Client: My target is a DUF4476 domain-containing protein from Rotaria: MNSMAFDSLVDSVNETGFSNDRVDIIKTTISAAGIVSPSQVAQLLDLIQFSDGKLEVAKWAFDYIHYYDRALYPSVVGKALPFSDAKAELNEHIRRY

My starting nanobody, numbered sequentially along the chain: QVQLVESGGGLVQPGGSLRLSCAASGFTFKILLANWYRQVPGQGLEWVTSIFIKGVALYADSVKGRFTVSRDNPKSTVSLQMNSLKPEDTGVYYCMALLRGTSGGFHWGQGTQVTVSS

A model of the two together, with the target as the first chain:
């Protein structure tokens, strides 16, 4: 998404206290913008407090990654996931595409 | 429980204008993100526009240049100015917002009908 929209999303997430609300605002904004980069997703995952919320966003956002950037997703976004089972679940999700 | 209330819908001729409003009932809350969706007859919900905490707005391609979303933070309201209305804009318009200090994610309004017809 463009840098102005991304910076505004980050500002709104930082004003949001509850982890579930952070996940909701991120998912809604990615859907509204229609496109997000792997780097932007990785940064947004760092704003989510819990691993299940990080994984939920990581799986959700893949539909909004430009086709030519999708090869970077496991390495860029997977690095922001704290646990090997979360990384494995993301890779299985991606394999279905 | 916080409720969002939409107002300003109605019947208008093609090329006309309407201004929709969305406000939380009972209390003044800081709006972290607000969205407008519309339900067109026979179709699913369509995203129309979003406005962020600092006033930056995103628009669907179908409404860009015709619709303007704005917010009045002291009044905890969001408005949608709809200009150059087309029959394709007919539908029920819903406000959805994330409010600081509330639980349970996004809050929805009940919708307001917009009809663009000769």
């Amino acid at each position: 998404m463009n840098s102005m929209a991304f910076d505004s999303l980050v500002d709104s997430v930082n004003e949001t206290g509850f982890s579930n609300d952070r996940v909701d605002i991120i998912k809604t904004t990615i859907s509204a913008a229609g496109i997000v980069s792997p780097s932007q997703v990785a940064q947004l995952l760092d704003l989510i407090q819990f691993s299940d919320g990080k994984l939920e966003v990581a799986k959700w956002a893949f539909d909004y990654i430009h086709y030519y950037d999708r090869a970077l997703y496991p390495s860029v976004v997977g690095k922001a996931l704290p646990f090997s089972d979360a990384k494995a679940e993301l890779n299985e999700h991606i394999r279905r595409y | 429980q916080v409720q969002l209330v939409e107002s300003g819908g109605g019947l208008v001729q093609p090329g006309g204008s309407l201004r929709l409003s969305c406000a939380a009932s009972g209390f003044t809350f800081k709006i972290l993100l607000a969205n407008w969706y519309r339900q067109v007859p026979g179709q699913g919900l369509e995203w129309v526009t979003s406005i962020f905490i600092k006033g930056v707005a995103l628009y669907a391609d179908s409404v860009k240049g015709r619709f303007t979303v704005s917010r009045d933070n002291p009044k905890s309201t969001v408005s949608l100015q709809m200009n150059s209305l087309k029959p394709e804009d007919t539908g029920v318009y819903y406000c959805m917002a994330l409010l600081r200090g509330t639980s349970g994610g996004f809050h929805w309004g009940q919708g307001t009908q917009v009809t663009v017809s000769s």

Consultant: Every structure and binding outcome here is computed rather than measured.

Client: With mutations V56D, A57T and F106L, would the binder hold the target more firmly?

Consultant: No, less firmly, the predictions say. The binder's Val56 in CDR2 meets target Met4, Ala57 makes no stable contact, and Phe106 in CDR3 covers target Asp24, Ile25 and Thr28. The variant has no reliable pose, and no single mutation can be blamed.

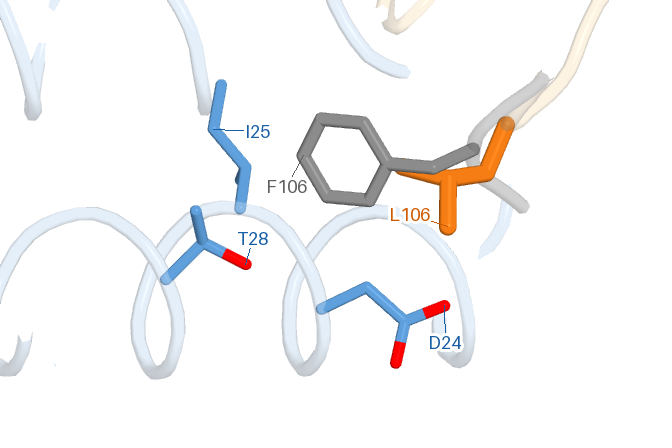
F106L overlaid on the earlier pose near Asp24, Ile25 and Thr28, with the old side chain gray, the new orange and target residues blue. The close-ups each come from a single predicted structure, whose polar contacts are dashed; the discussion ignores those that don't recur across predictions.

Client: Is my colleague right that N35R binds more poorly than the parent sequence?

Consultant: Yes, as modelled. Asn35 in CDR1 only grazes target Thr28. Arginine leaves the pose uncertain, perhaps for lack of room.

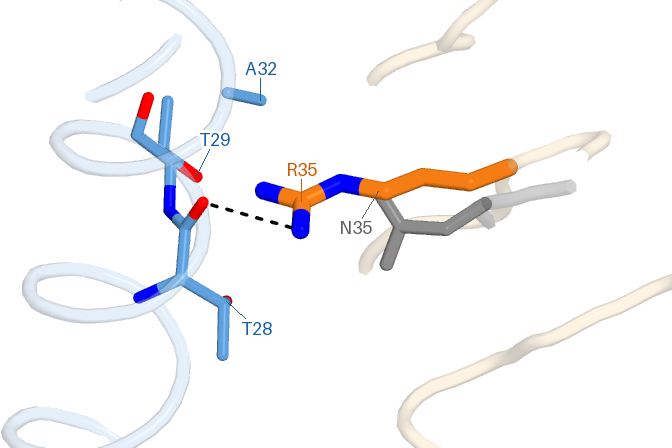
N35R beside target Thr28, Thr29 and Ala32.

Client: Should I53V be considered a downgrade?

Consultant: No, a predicted upgrade, and it becomes the parent sequence. Ile53 in CDR2 rests against target Asp11 and Glu15. Valine keeps both and adds Ser12, including a backbone hydrogen bond. The smaller side chain may let the loop settle closer to the helix.

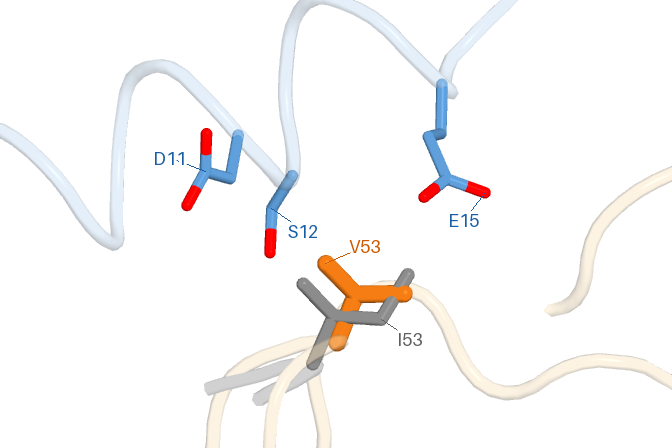
I53V with target Asp11, Ser12 and Glu15.

Client: So if I introduce F106L alone, does binding go down?

Consultant: Yes, predicted binding drops sharply, and no dependable pose remains. Leucine probably cannot match the ring's broad coverage of target Asp24, Ile25 and Thr28.

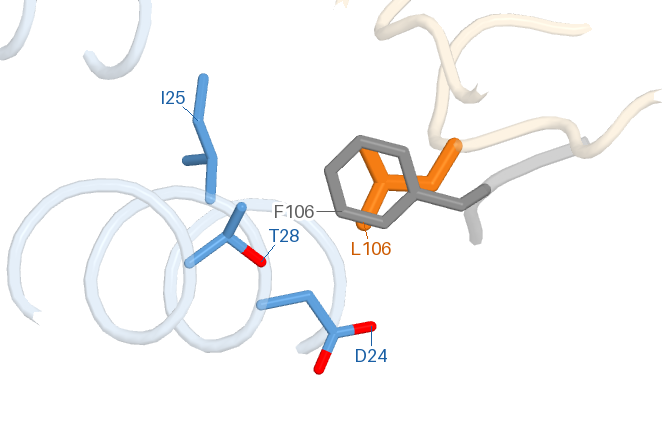
F106L near target Asp24, Ile25 and Thr28.

Client: Before I order L33G, F52G and F106L together, do they hurt binding?

Consultant: Yes, modelled binding suffers badly, with no convincing pose. Leu33 in CDR1 contacts target Ile25, and Phe52 in CDR2 spans Ser8, Leu9 and Thr29. Glycines strip away that hydrophobic bulk, but F106L is very costly alone, so their share is unclear.

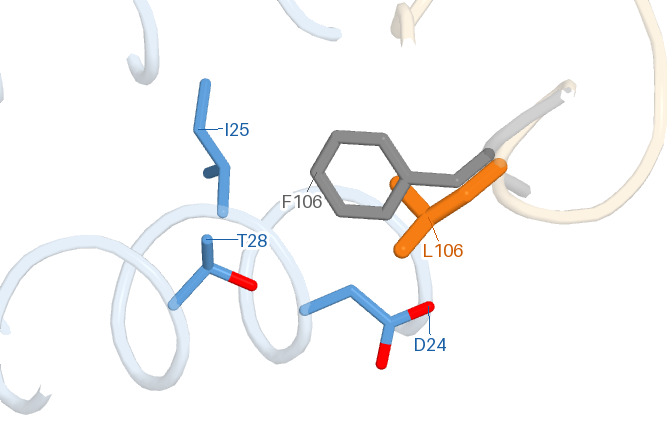
F106L overlaid on the earlier pose near target Asp24, Ile25 and Thr28.

Client: Would T102D give a firmer hold?

Consultant: No, a much weaker one is predicted, with the pose unresolved. Thr102 in CDR3 merely brushes target Phe18, which does little to explain the loss. Added negative charge may be unwelcome near this acidic surface.

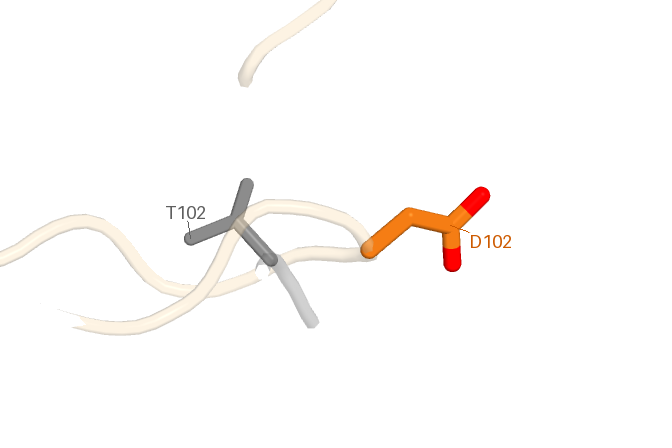
T102D, with no target residue close enough to draw.

Client: My colleague thinks K30Y binds more poorly than the parent sequence. Do you agree?

Consultant: Yes, far more poorly in the prediction. Lys30 in CDR1 forms a salt bridge with target Glu15. Neutral tyrosine cannot, which may be why the pose becomes unreliable.

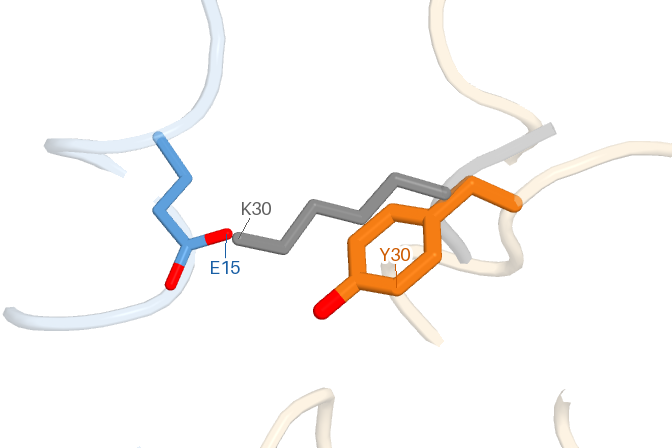
K30Y beside target Glu15.

Client: Does the S50P step count as a downgrade?

Consultant: Yes, a large computed downgrade, without a trustworthy pose. Ser50 in CDR2 hardly reaches target Ala32, so I suspect the backbone: proline restricts its shape and removes a hydrogen-bond donor.

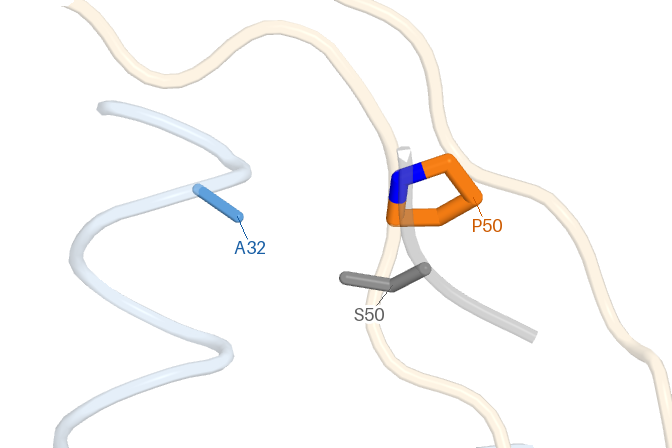
S50P near target Ala32.

Client: If I introduce L33R, does binding fall?

Consultant: Yes, it is expected to fall steeply, and the pose is uncertain. Leu33 lies against target Ile25, a nonpolar partner that probably suits a long, charged side chain poorly.

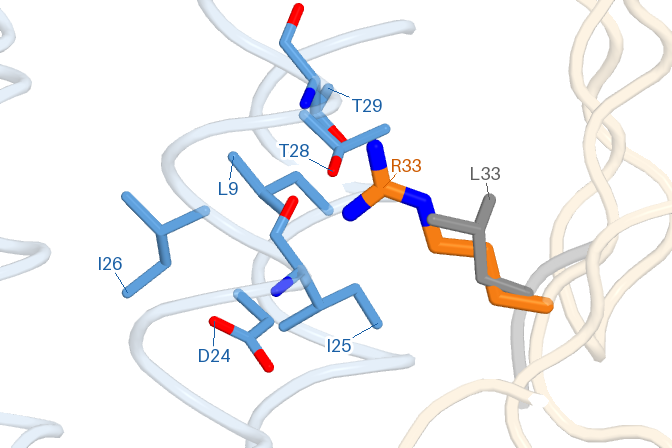
L33R overlaid on the earlier pose among target Leu9, Asp24, Ile25, Ile26, Thr28 and Thr29.

Client: Before F106E goes on the order sheet, does it hurt?

Consultant: Yes, predicted binding suffers greatly, and no clear pose emerges. Glutamate gives up the ring's contact with target Ile25 and Thr28 and may also repel Asp24.

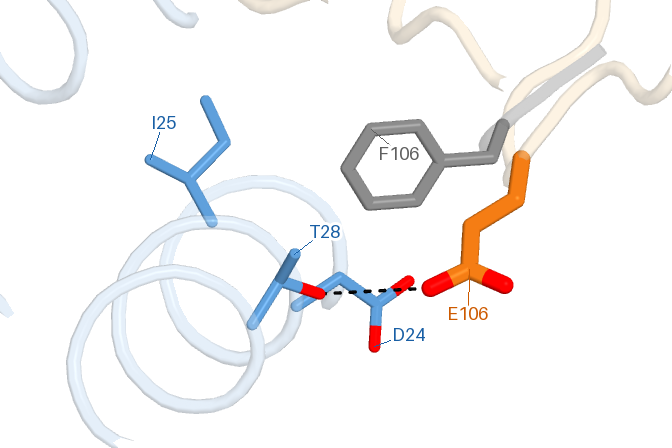
F106E with target Asp24, Ile25 and Thr28.

Client: Would the binder hold on more firmly with V56R?

Consultant: Yes, more firmly by prediction, so this is the new parent sequence. Valine and arginine both contact target Met4 and Ser8, leaving the gain unexplained by contacts. Positive charge may complement the nearby acidic residues.

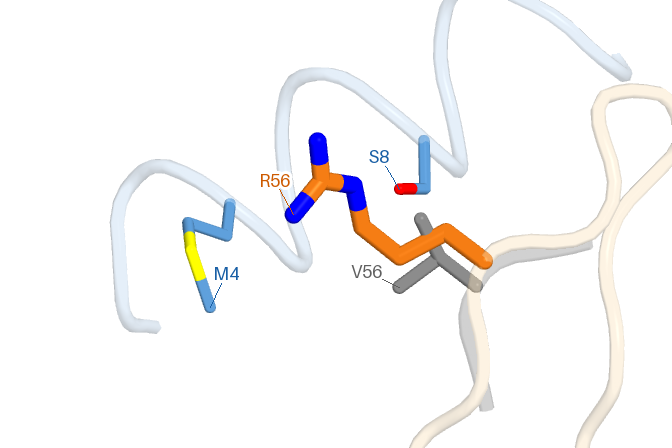
V56R beside target Met4 and Ser8.

Client: Is it true that V53R binds more poorly than the parent sequence?

Consultant: Yes, it is modelled as far poorer, with no reliable pose. Val53 nestles against target Asp11, Ser12 and Glu15. Despite those acids, arginine is probably too large, consistent with valine outperforming isoleucine.

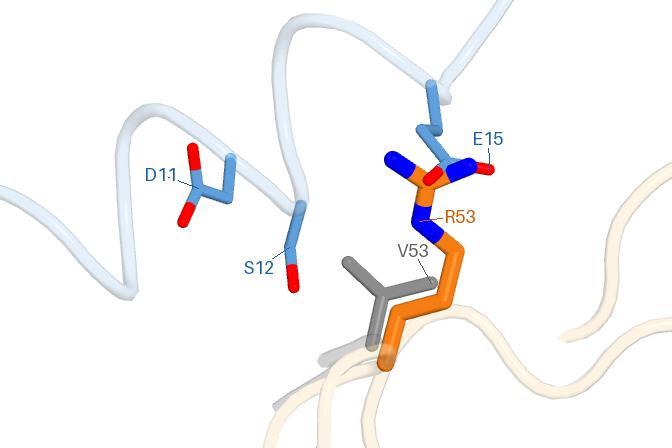
V53R overlaid on the earlier pose near target Asp11, Ser12 and Glu15.

Client: Should a step combining A34G, L98I and F106K be considered a downgrade?

Consultant: No, a large predicted upgrade, and it becomes the parent sequence. Position 34 in CDR1 has no stable target contact before or after. In CDR3, Ile98 keeps leucine's contacts with target Asp21 and Ile25 and adds Asp24. Lys106 retains only Asp24, whose charge may suit it, though no salt bridge appears. Meanwhile, binder Leu32 gains target Ile25, and Leu33 gains Thr28. The credit belongs to the mutations as a set.

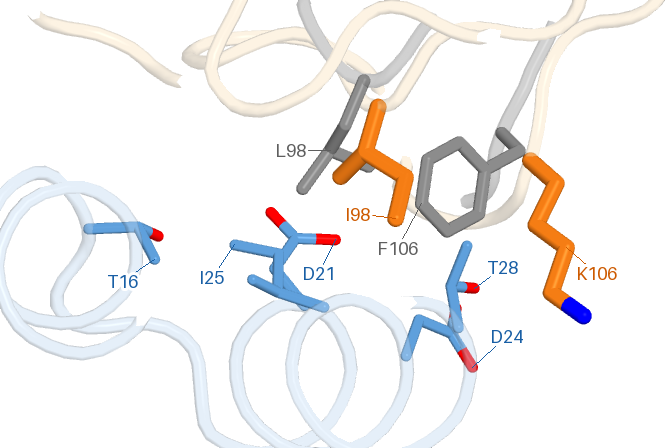
L98I and F106K with target Thr16, Asp21, Asp24, Ile25 and Thr28.

Client: So if I introduce I98N, G104N and G105K, does binding go down?

Consultant: Yes, computed binding drops sharply. Asn98 keeps target Ile25 but loses Asp21 and Asp24. Further along CDR3, Asn104 and Lys105 only skim Asp21, as the glycines did, and position 105 loses a faint Asp24 contact. Poorer packing or a stiffer loop could be responsible.

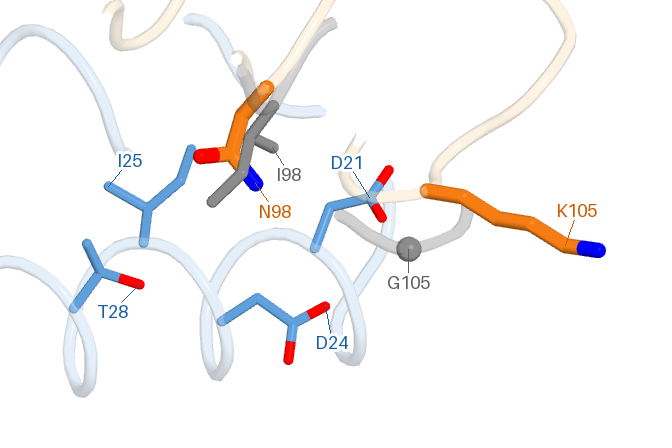
I98N and G105K with target Asp21, Asp24, Ile25 and Thr28.

Client: Before I order L33E, does it hurt binding?

Consultant: Yes, severely in the prediction, leaving no credible pose. Leu33 now touches target Ile25 and Thr28. With either charge faring badly, this site appears to need a hydrophobic side chain.

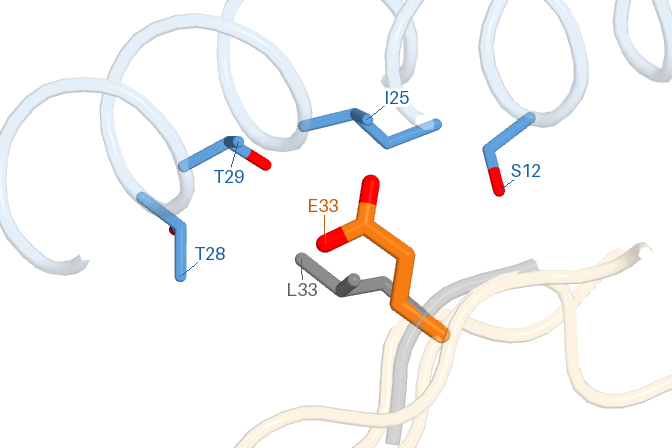
L33E overlaid on the earlier pose near target Ser12, Ile25, Thr28 and Thr29.

Client: Would L32Q, R100Y and G104S tighten the hold?

Consultant: No, the predicted hold is much weaker. In CDR1, Gln32 keeps the backbone hydrogen bond to target Ser12 and adds hydrogen bonds to Thr16 and the Glu15 backbone, but loses Ile25. In CDR3, Tyr100 only grazes Glu15 and Gly17, forfeiting arginine's salt bridge and hydrogen bond with Glu15. Ser104 meets target Phe18, and Gly105's backbone bonds to Asp21. The gains apparently cannot offset the losses, though no mutation is isolated.

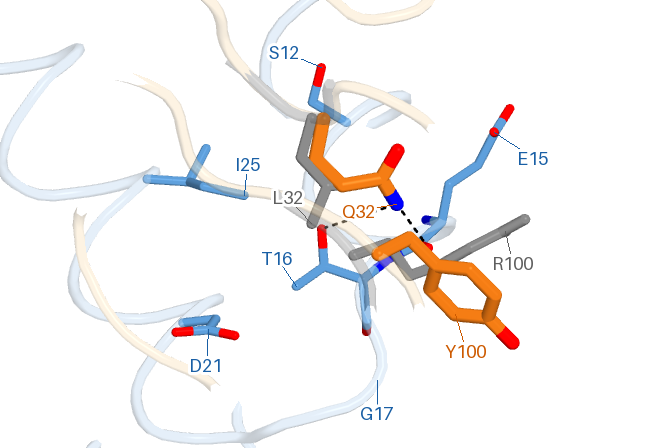
L32Q and R100Y with target Ser12, Glu15, Thr16, Gly17, Asp21 and Ile25.

Client: Is my colleague right that I98T binds more poorly than the parent sequence?

Consultant: Yes, according to the prediction. Threonine keeps target Asp21 and Ile25 but loses Asp24. It branches like isoleucine, but being shorter and more polar, it probably fills the site less well.

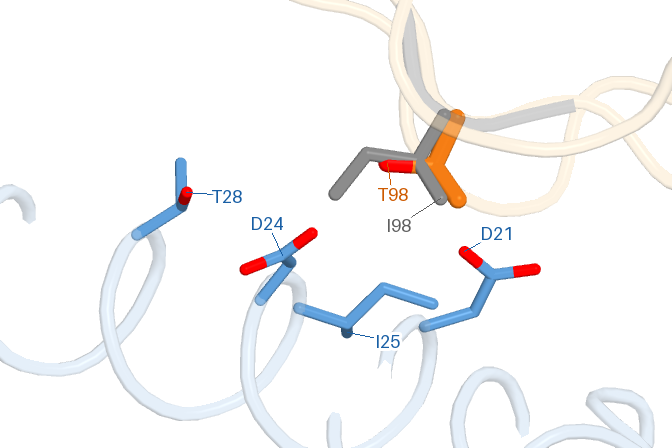
I98T with target Asp21, Asp24, Ile25 and Thr28.

Client: Which design comes out best overall?

Consultant: The one carrying A34G, I53V, V56R, L98I and F106K. It has a confidently modelled interface and is predicted to bind far better than the start: QVQLVESGGGLVQPGGSLRLSCAASGFTFKILLGNWYRQVPGQGLEWVTSIFVKGRALYADSVKGRFTVSRDNPKSTVSLQMNSLKPEDTGVYYCMAILRGTSGGKHWGQGTQVTVSS

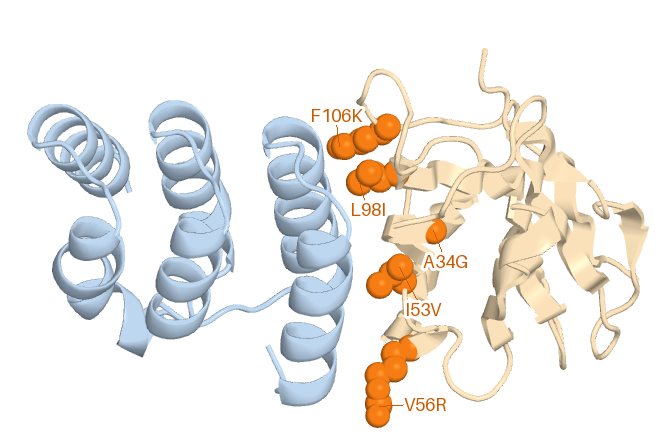
The final complex, with the target pale blue, the binder pale orange and side chains that differ from the start as orange spheres.

Client: What does this target want from a binder?

Consultant: The predictions favor hydrophobic contact with its helices, bordered by positive charge. The binder's Leu32, Leu33 and Ile98 gather around target Ile25, while Phe52 covers Ser8, Leu9 and Thr29. Framework Trp47 and CDR2 Leu58 meet target Ala32 and Ala5, though neither is varied here. Compact Val53 fits beside target Ser12, which hydrogen-bonds to the binder's backbone at 32 and 53.

Around that core, Lys30 and Arg100 pair with target Glu15, and Lys54 with Asp11. Arginine is favored at 56, and lysine at 106 in company with Gly34 and Ile98.

The predictions argue against charge at 33, arginine at 35 or 53, proline at 50, smaller polar residues at 98, aspartate at 102, leucine or glutamate at 106, and giving up the salt bridges to Glu15.